Biochemist: What are the two sequences?

Structural biologist: The target is a dinitrogenase iron-molybdenum cofactor biosynthesis domain-containing protein from Desulfurobacterium: MIIAVPAIETEINGKRLISPHFGKAPAFVIYNGITEDSMLVENPKNRAGYGGGRLIADLFMRNGVDVVLVKEMGEGAFFNLQSAGVKVFLIPENVKFVEDAIKFYIEGKLQLLTEPSESGHHH

The starting minibinder has 79 residues: EINLEALTPAELFRALGEAVREYRRMGGYPFIEQQYRKLLRLLRRARSPAAKRRVMRKARALYRDTKRATRRYRRFLAQ

In silico complex, binder last:
Amino acid sequence: MIIAVPAIETEINGKRLISPHFGKAPAFVIYNGITEDSMLVENPKNRAGYGGGRLIADLFMRNGVDVVLVKEMGEGAFFNLQSAGVKVFLIPENVKFVEDAIKFYIEGKLQLLTEPSESGHHH
Amino acid sequence: EINLEALTPAELFRALGEAVREYRRMGGYPFIEQQYRKLLRLLRRARSPAAKRRVMRKARALYRDTKRATRRYRRFLAQ
């Protein structure tokens, strides 16, 4: 299983911060649960005009991403990923680091997102 | 359809290598291929039956993930 998490490029004490926004995230961490390896990849939308959601879906398909963990996800991104067969899970507000979010997912502690969400929706 | 549990290590890694090559020919990125090569190294260095069984379990899982990744990307490209 391969997991993607929107991320800030900077690390703090060896841990990487989760980006609060999916589509505007500077990067993604791609994690392979079989080998426990990960990599950081730049968000292709940062160099694109229109169609950025399709570019992110292409990146995920080329890396075999099965699951994405997010703080929030807008409608367009959600439906692009759903149609590509990528499951979306919510990261709780108090979880700040990519590594912790992945651990919570593996432990079955994250909620599956069944419809889009917005950054102000859960306040 | 293949019963991965019935394969020998040689048969499983041959099948896995073929799956990884198909994925790469379609335009898949090298991340999955790097995982395959890591597992092959671990198999060659396994010194106990338990270590070998762990590698074989991971190789079967990577085979399934690679086949799924290829199917999903093929579908994505067809849109």

Biochemist: Where does it sit?

Structural biologist: Across the target's helix from R54 to N63, the following loop through D66, its N-terminus, and the strands flanking I34 and T35. All structures and outcomes here are computed, with nothing measured experimentally. The best design so far is our reference.

Biochemist: What do Y29R, in the binder's loop, and A69G, in helix 3, do?

Structural biologist: Predicted affinity falls. R29 keeps the tyrosine's backbone hydrogen bond to target R62 and its packing on R62 and N63, while G69 loses a marginal contact with target G64. Positive charge near R62 or a more flexible helix could be responsible.

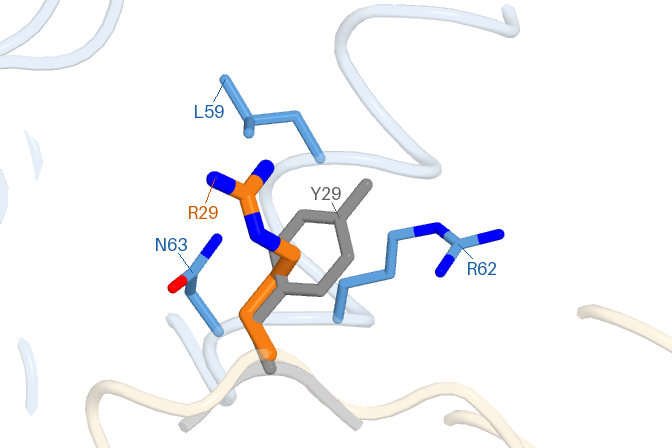
Y29R beside target L59, R62 and N63, with the old side chain gray, the new one orange and target residues blue. Here and below, any dashes link polar atoms that lie close in one sampled model; the description keeps to bonds found in a majority of the models.

Biochemist: And R68I, in helix 3?

Structural biologist: It ranks lower. Isoleucine makes no lasting contact, and the salt bridges from both binder R68 and R72 to target D66 disappear. That acidic spot seems to favor positive partners.

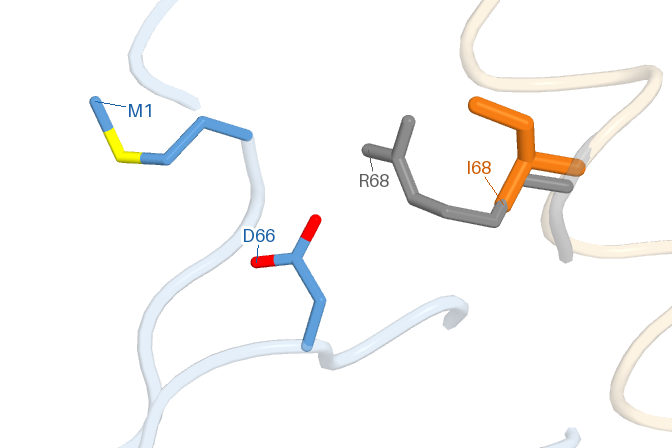
R68I with target M1 and D66.

Biochemist: What about Y73W, further along that helix?

Structural biologist: Computed binding goes down. Tyrosine hydrogen-bonds to target D58 and R62; tryptophan only rests against them and M61. The larger ring may fit this helical surface poorly.

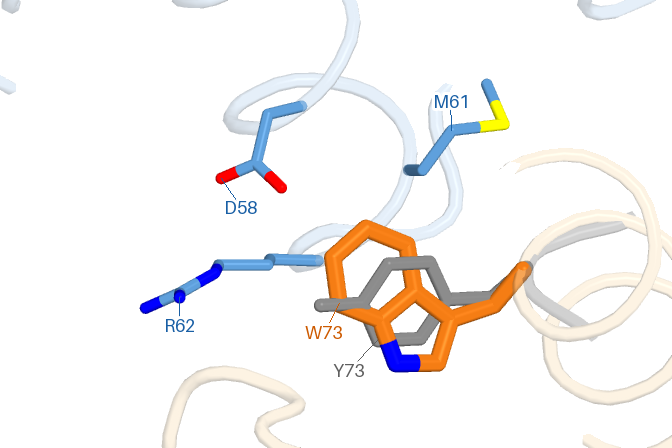
Y73W with target D58, M61 and R62.

Biochemist: Suppose helix 3 takes R72Q and F76L.

Structural biologist: That design is far inferior by the score, with no reliable placement on the target. In the reference, R72 bridges to target D66 and bonds to V65's backbone, while F76 covers target R54, A57, D58 and M61. Losing the charge, the ring or both could explain it.

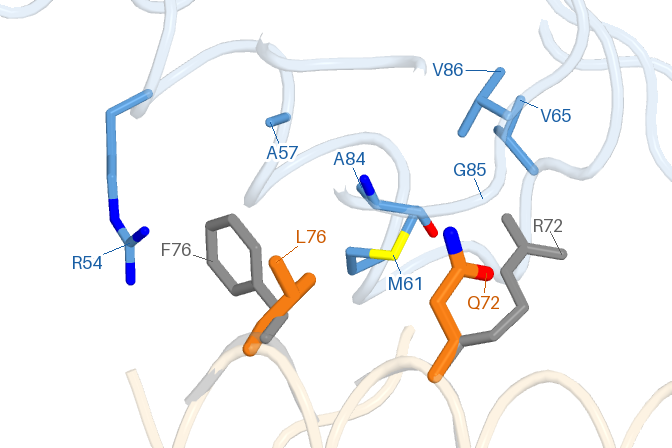
R72Q and F76L, laid onto the reference pose, near target R54, A57, M61 and V65.

Biochemist: How about Y23Q, in helix 1, with Y29D?

Structural biologist: The pair ranks lower. Q23 preserves the hydrogen bond to target R62's backbone. D29 gains a salt bridge to R62 and a hydrogen bond to target N63, but stops packing on R62, and binder Y73 loses its bond to that arginine. Complementary charge apparently cannot offset the other changes.

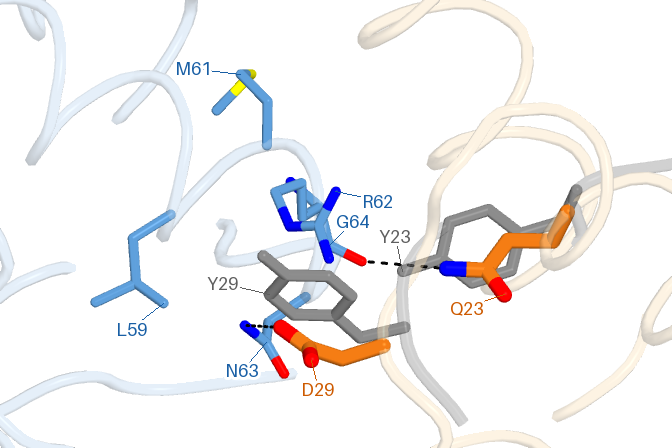
Y29D and Y23Q with target M61, R62 and N63.

Biochemist: And Y29F with F76Y?

Structural biologist: Predicted affinity drops. F29 adds contact with target L59. Y76 hydrogen-bonds to target R54's backbone but no longer packs on that residue, and binder G27 loses its bond to target R62. Either mutation could be the costly one.

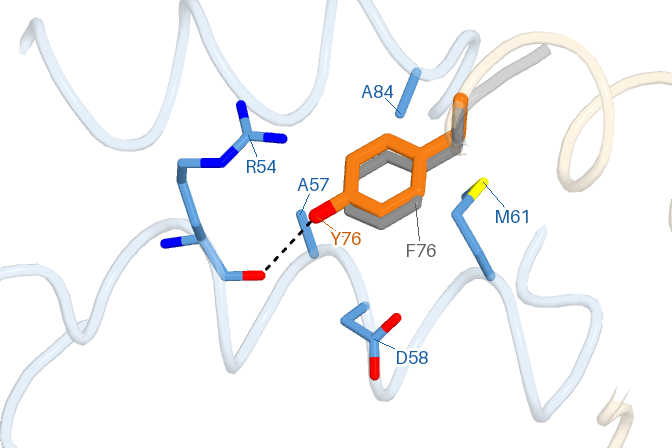
F76Y with target R54, A57, D58 and M61.

Biochemist: What happens with A61P and D65N in helix 3?

Structural biologist: Computed binding goes down sharply. Both new residues touch target I34. N65 removes a like-charge pairing with target D66, but loses the hydrogen bond to target M1's backbone. Proline, which lacks an amide hydrogen, may also disrupt the helix.

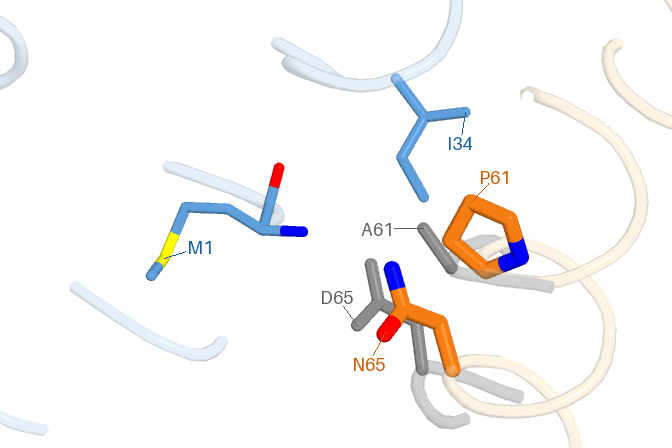
D65N and A61P with target M1 and I34.

Biochemist: What about G27D in the loop and Q35L in helix 2?

Structural biologist: They rank much lower. D27 forfeits glycine's backbone hydrogen bond to target R62. L35 still lies against target N32, T35 and D37, but cannot hydrogen-bond to T35 as glutamine does. Both losses plausibly matter.

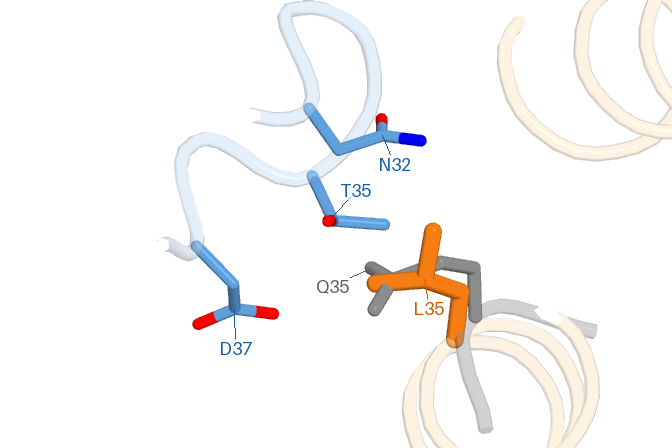
Q35L with target N32, T35 and D37.

Biochemist: How do R72K and F76V fare?

Structural biologist: Predicted affinity falls steeply, and the binder's position becomes uncertain. Lysine retains the charge but lacks arginine's multiple bonding groups, and valine offers target M61 far less surface than phenylalanine. Keeping the charge alone does not rescue this pair of positions.

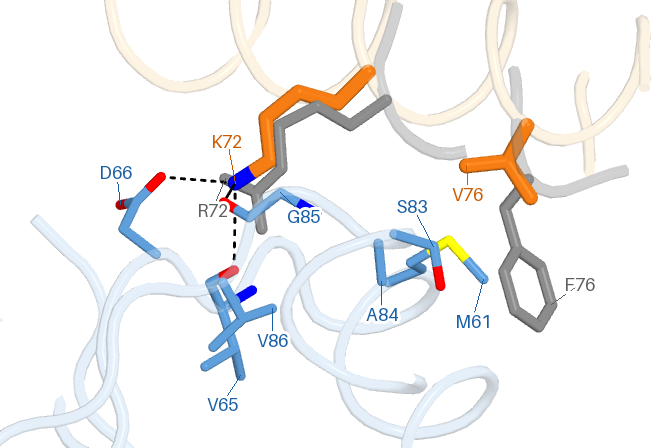
R72K and F76V, laid onto the reference pose, near target M61, V65 and D66.

Biochemist: And F31Y, in helix 2, with A69V?

Structural biologist: By the score, that is greatly inferior. Binder F31 lies across target I30, N32, S38 and M39; the tyrosine keeps only a new contact with target D37. V69 presses on target G64, and binder I32 leaves target I2. The hydroxyl may not fit, or valine may crowd the interface.

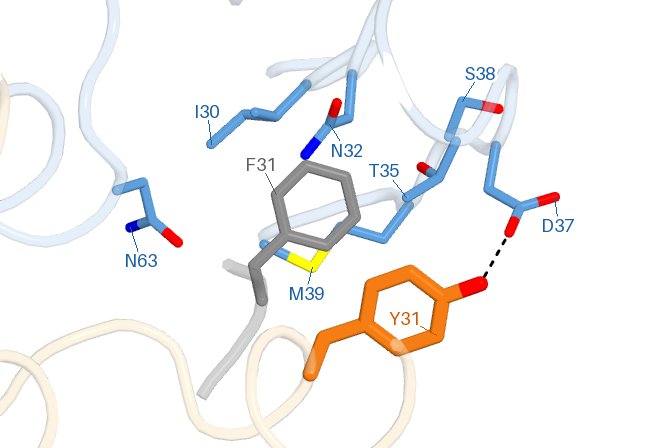
F31Y with target I30, N32, D37, S38 and M39.

Biochemist: What does Y73L do?

Structural biologist: Predicted affinity rises, making this the reference. Leucine gives up the hydrogen bonds to target D58 and R62 and touches just M61. Meanwhile, binder Y23 gains packing on R62 and a bond to M61's backbone. Those lost bonds look dispensable, and a compact nonpolar side chain may let its neighbors settle.

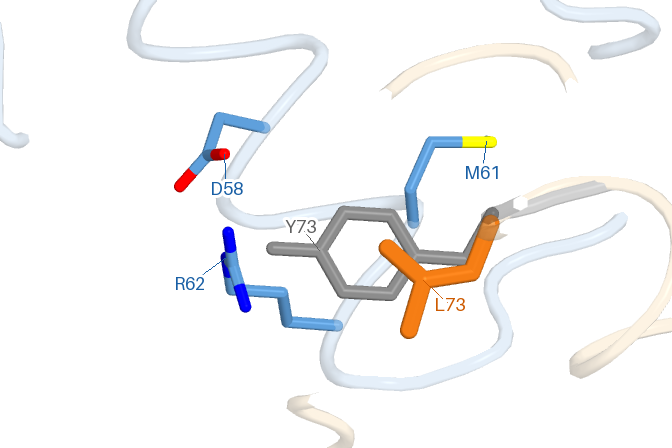
Y73L with target D58, M61 and R62.

Biochemist: On that background, what about L62Y and F76Y in helix 3?

Structural biologist: The design ranks far lower. Y62 touches target I34, as leucine does. Y76 again loses contact with target R54, now bonding to D58's backbone, and binder F31 slips off target S38. Tyrosine at 76 is suspect, though never examined alone.

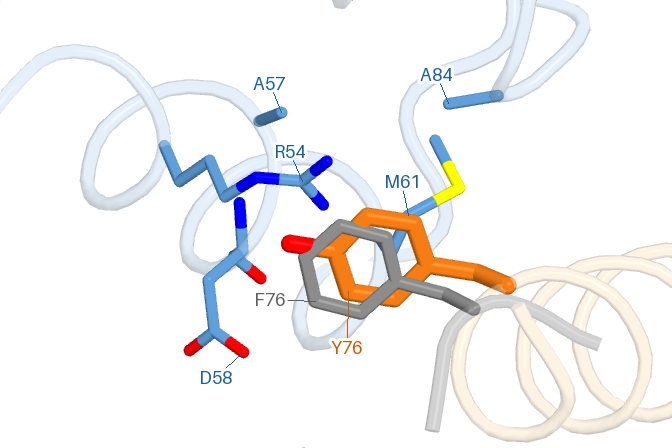
F76Y with target R54, A57, D58 and M61.

Biochemist: And L39A, in helix 2, with L73K?

Structural biologist: Computed binding plunges, and no dependable pose emerges. The reference's leucines contact target T35 and M61, respectively. Alanine may leave a gap, while lysine could put unwelcome charge near target M61 and R62.

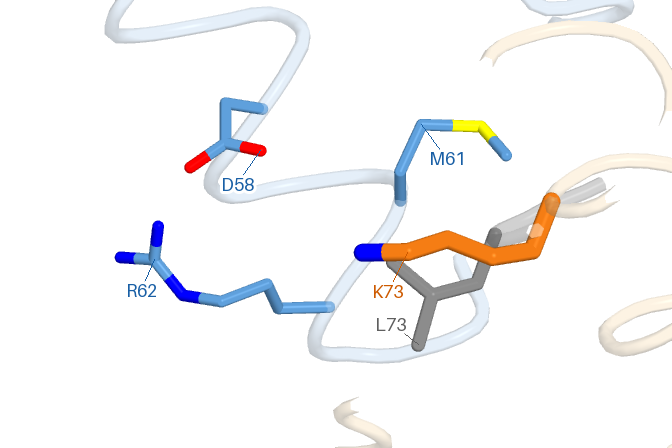
L73K, laid onto the reference pose, near target D58, M61 and R62.

Biochemist: What comes of Y23F and Q35N?

Structural biologist: This design is superior by the score and becomes the reference. F23 stays against target R62, shedding the hydrogen bonds to the target's backbone from M61 to G64. N35 keeps glutamine's packing and adds hydrogen bonds to target N32 and D37, while binder F31 gains contact with target I2. The shorter amide seems well matched to that polar patch, but the two mutations cannot be credited separately.

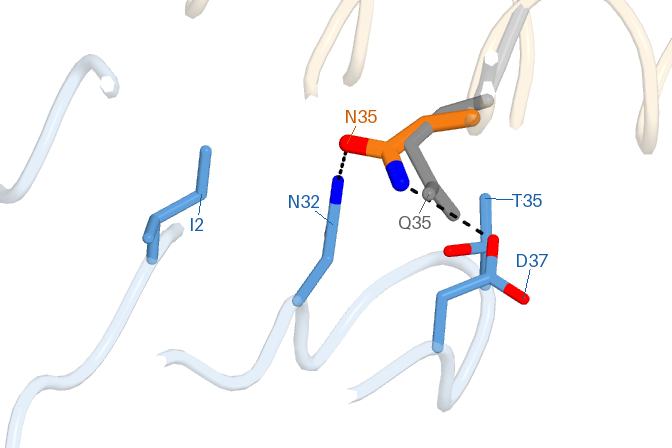
Q35N with target I2, N32, T35 and D37.

Biochemist: And L73F?

Structural biologist: Predicted affinity is essentially unchanged, so leucine stays. Phenylalanine touches target R62 as well as M61, without evident benefit. Either medium-sized nonpolar side chain seems acceptable.

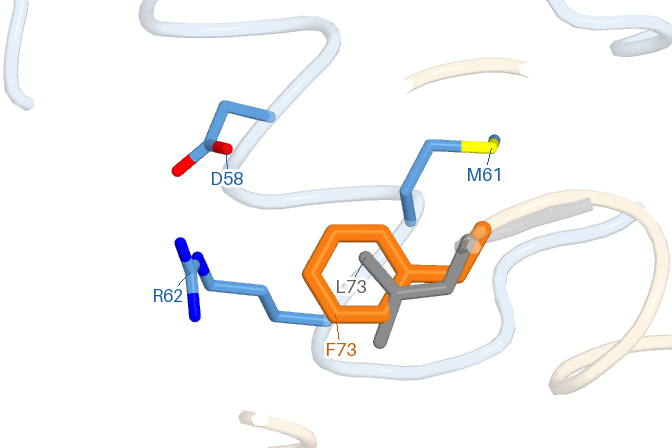
L73F with target D58, M61 and R62.

Biochemist: What about G28R in the loop and K58A in helix 3?

Structural biologist: Together they rank much lower. R28 merely grazes target R62 and N63, and the backbone bond to R62 shifts from binder G27 to M26. A58 loses most of lysine's contact with target I34. A reshaped loop or thinner packing could account for it.

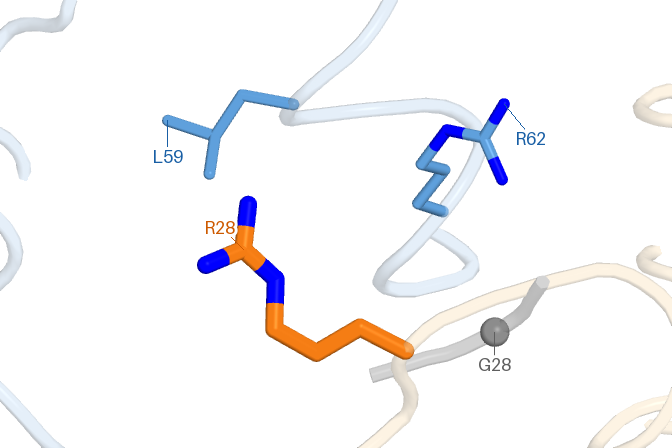
G28R with target L59 and R62.

Biochemist: Which design is best overall?

Structural biologist: The one carrying Y23F, Q35N and Y73L, which ranks far above the start and has a confidently predicted interface: EINLEALTPAELFRALGEAVREFRRMGGYPFIEQNYRKLLRLLRRARSPAAKRRVMRKARALYRDTKRATRRLRRFLAQ

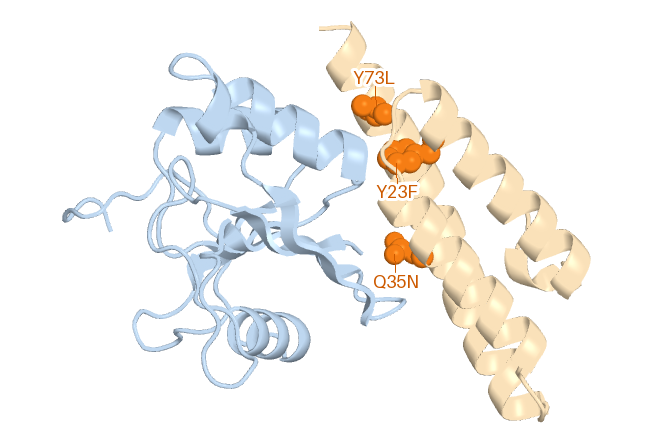
The final complex, with the target pale blue, the binder pale orange and side chains differing from the start as orange spheres.

Biochemist: So what does this target want?

Structural biologist: The predictions favor nonpolar cover on the target's helix: binder F76 over A57 and M61, leucine or phenylalanine at 73 against M61, and F23 and Y29 against R62. The binder's glycine-containing loop supplies backbone bonds to R62, and its R68 and R72 pair with target D66.

On the strands, they favor binder F31 across target I2, I30 and M39, and a small amide at 35 bonding to target N32 and D37. Binder K38 pairs with D37, L39 covers target T35, and K58, A61 and L62 surround target I34.

The clearest things to avoid are isoleucine at 68 and tryptophan at 73. Paired mutations also caution against replacing R72, F76 or the loop glycines, putting tyrosine at 31, adding charge at 29 or 73, and placing proline in helix 3.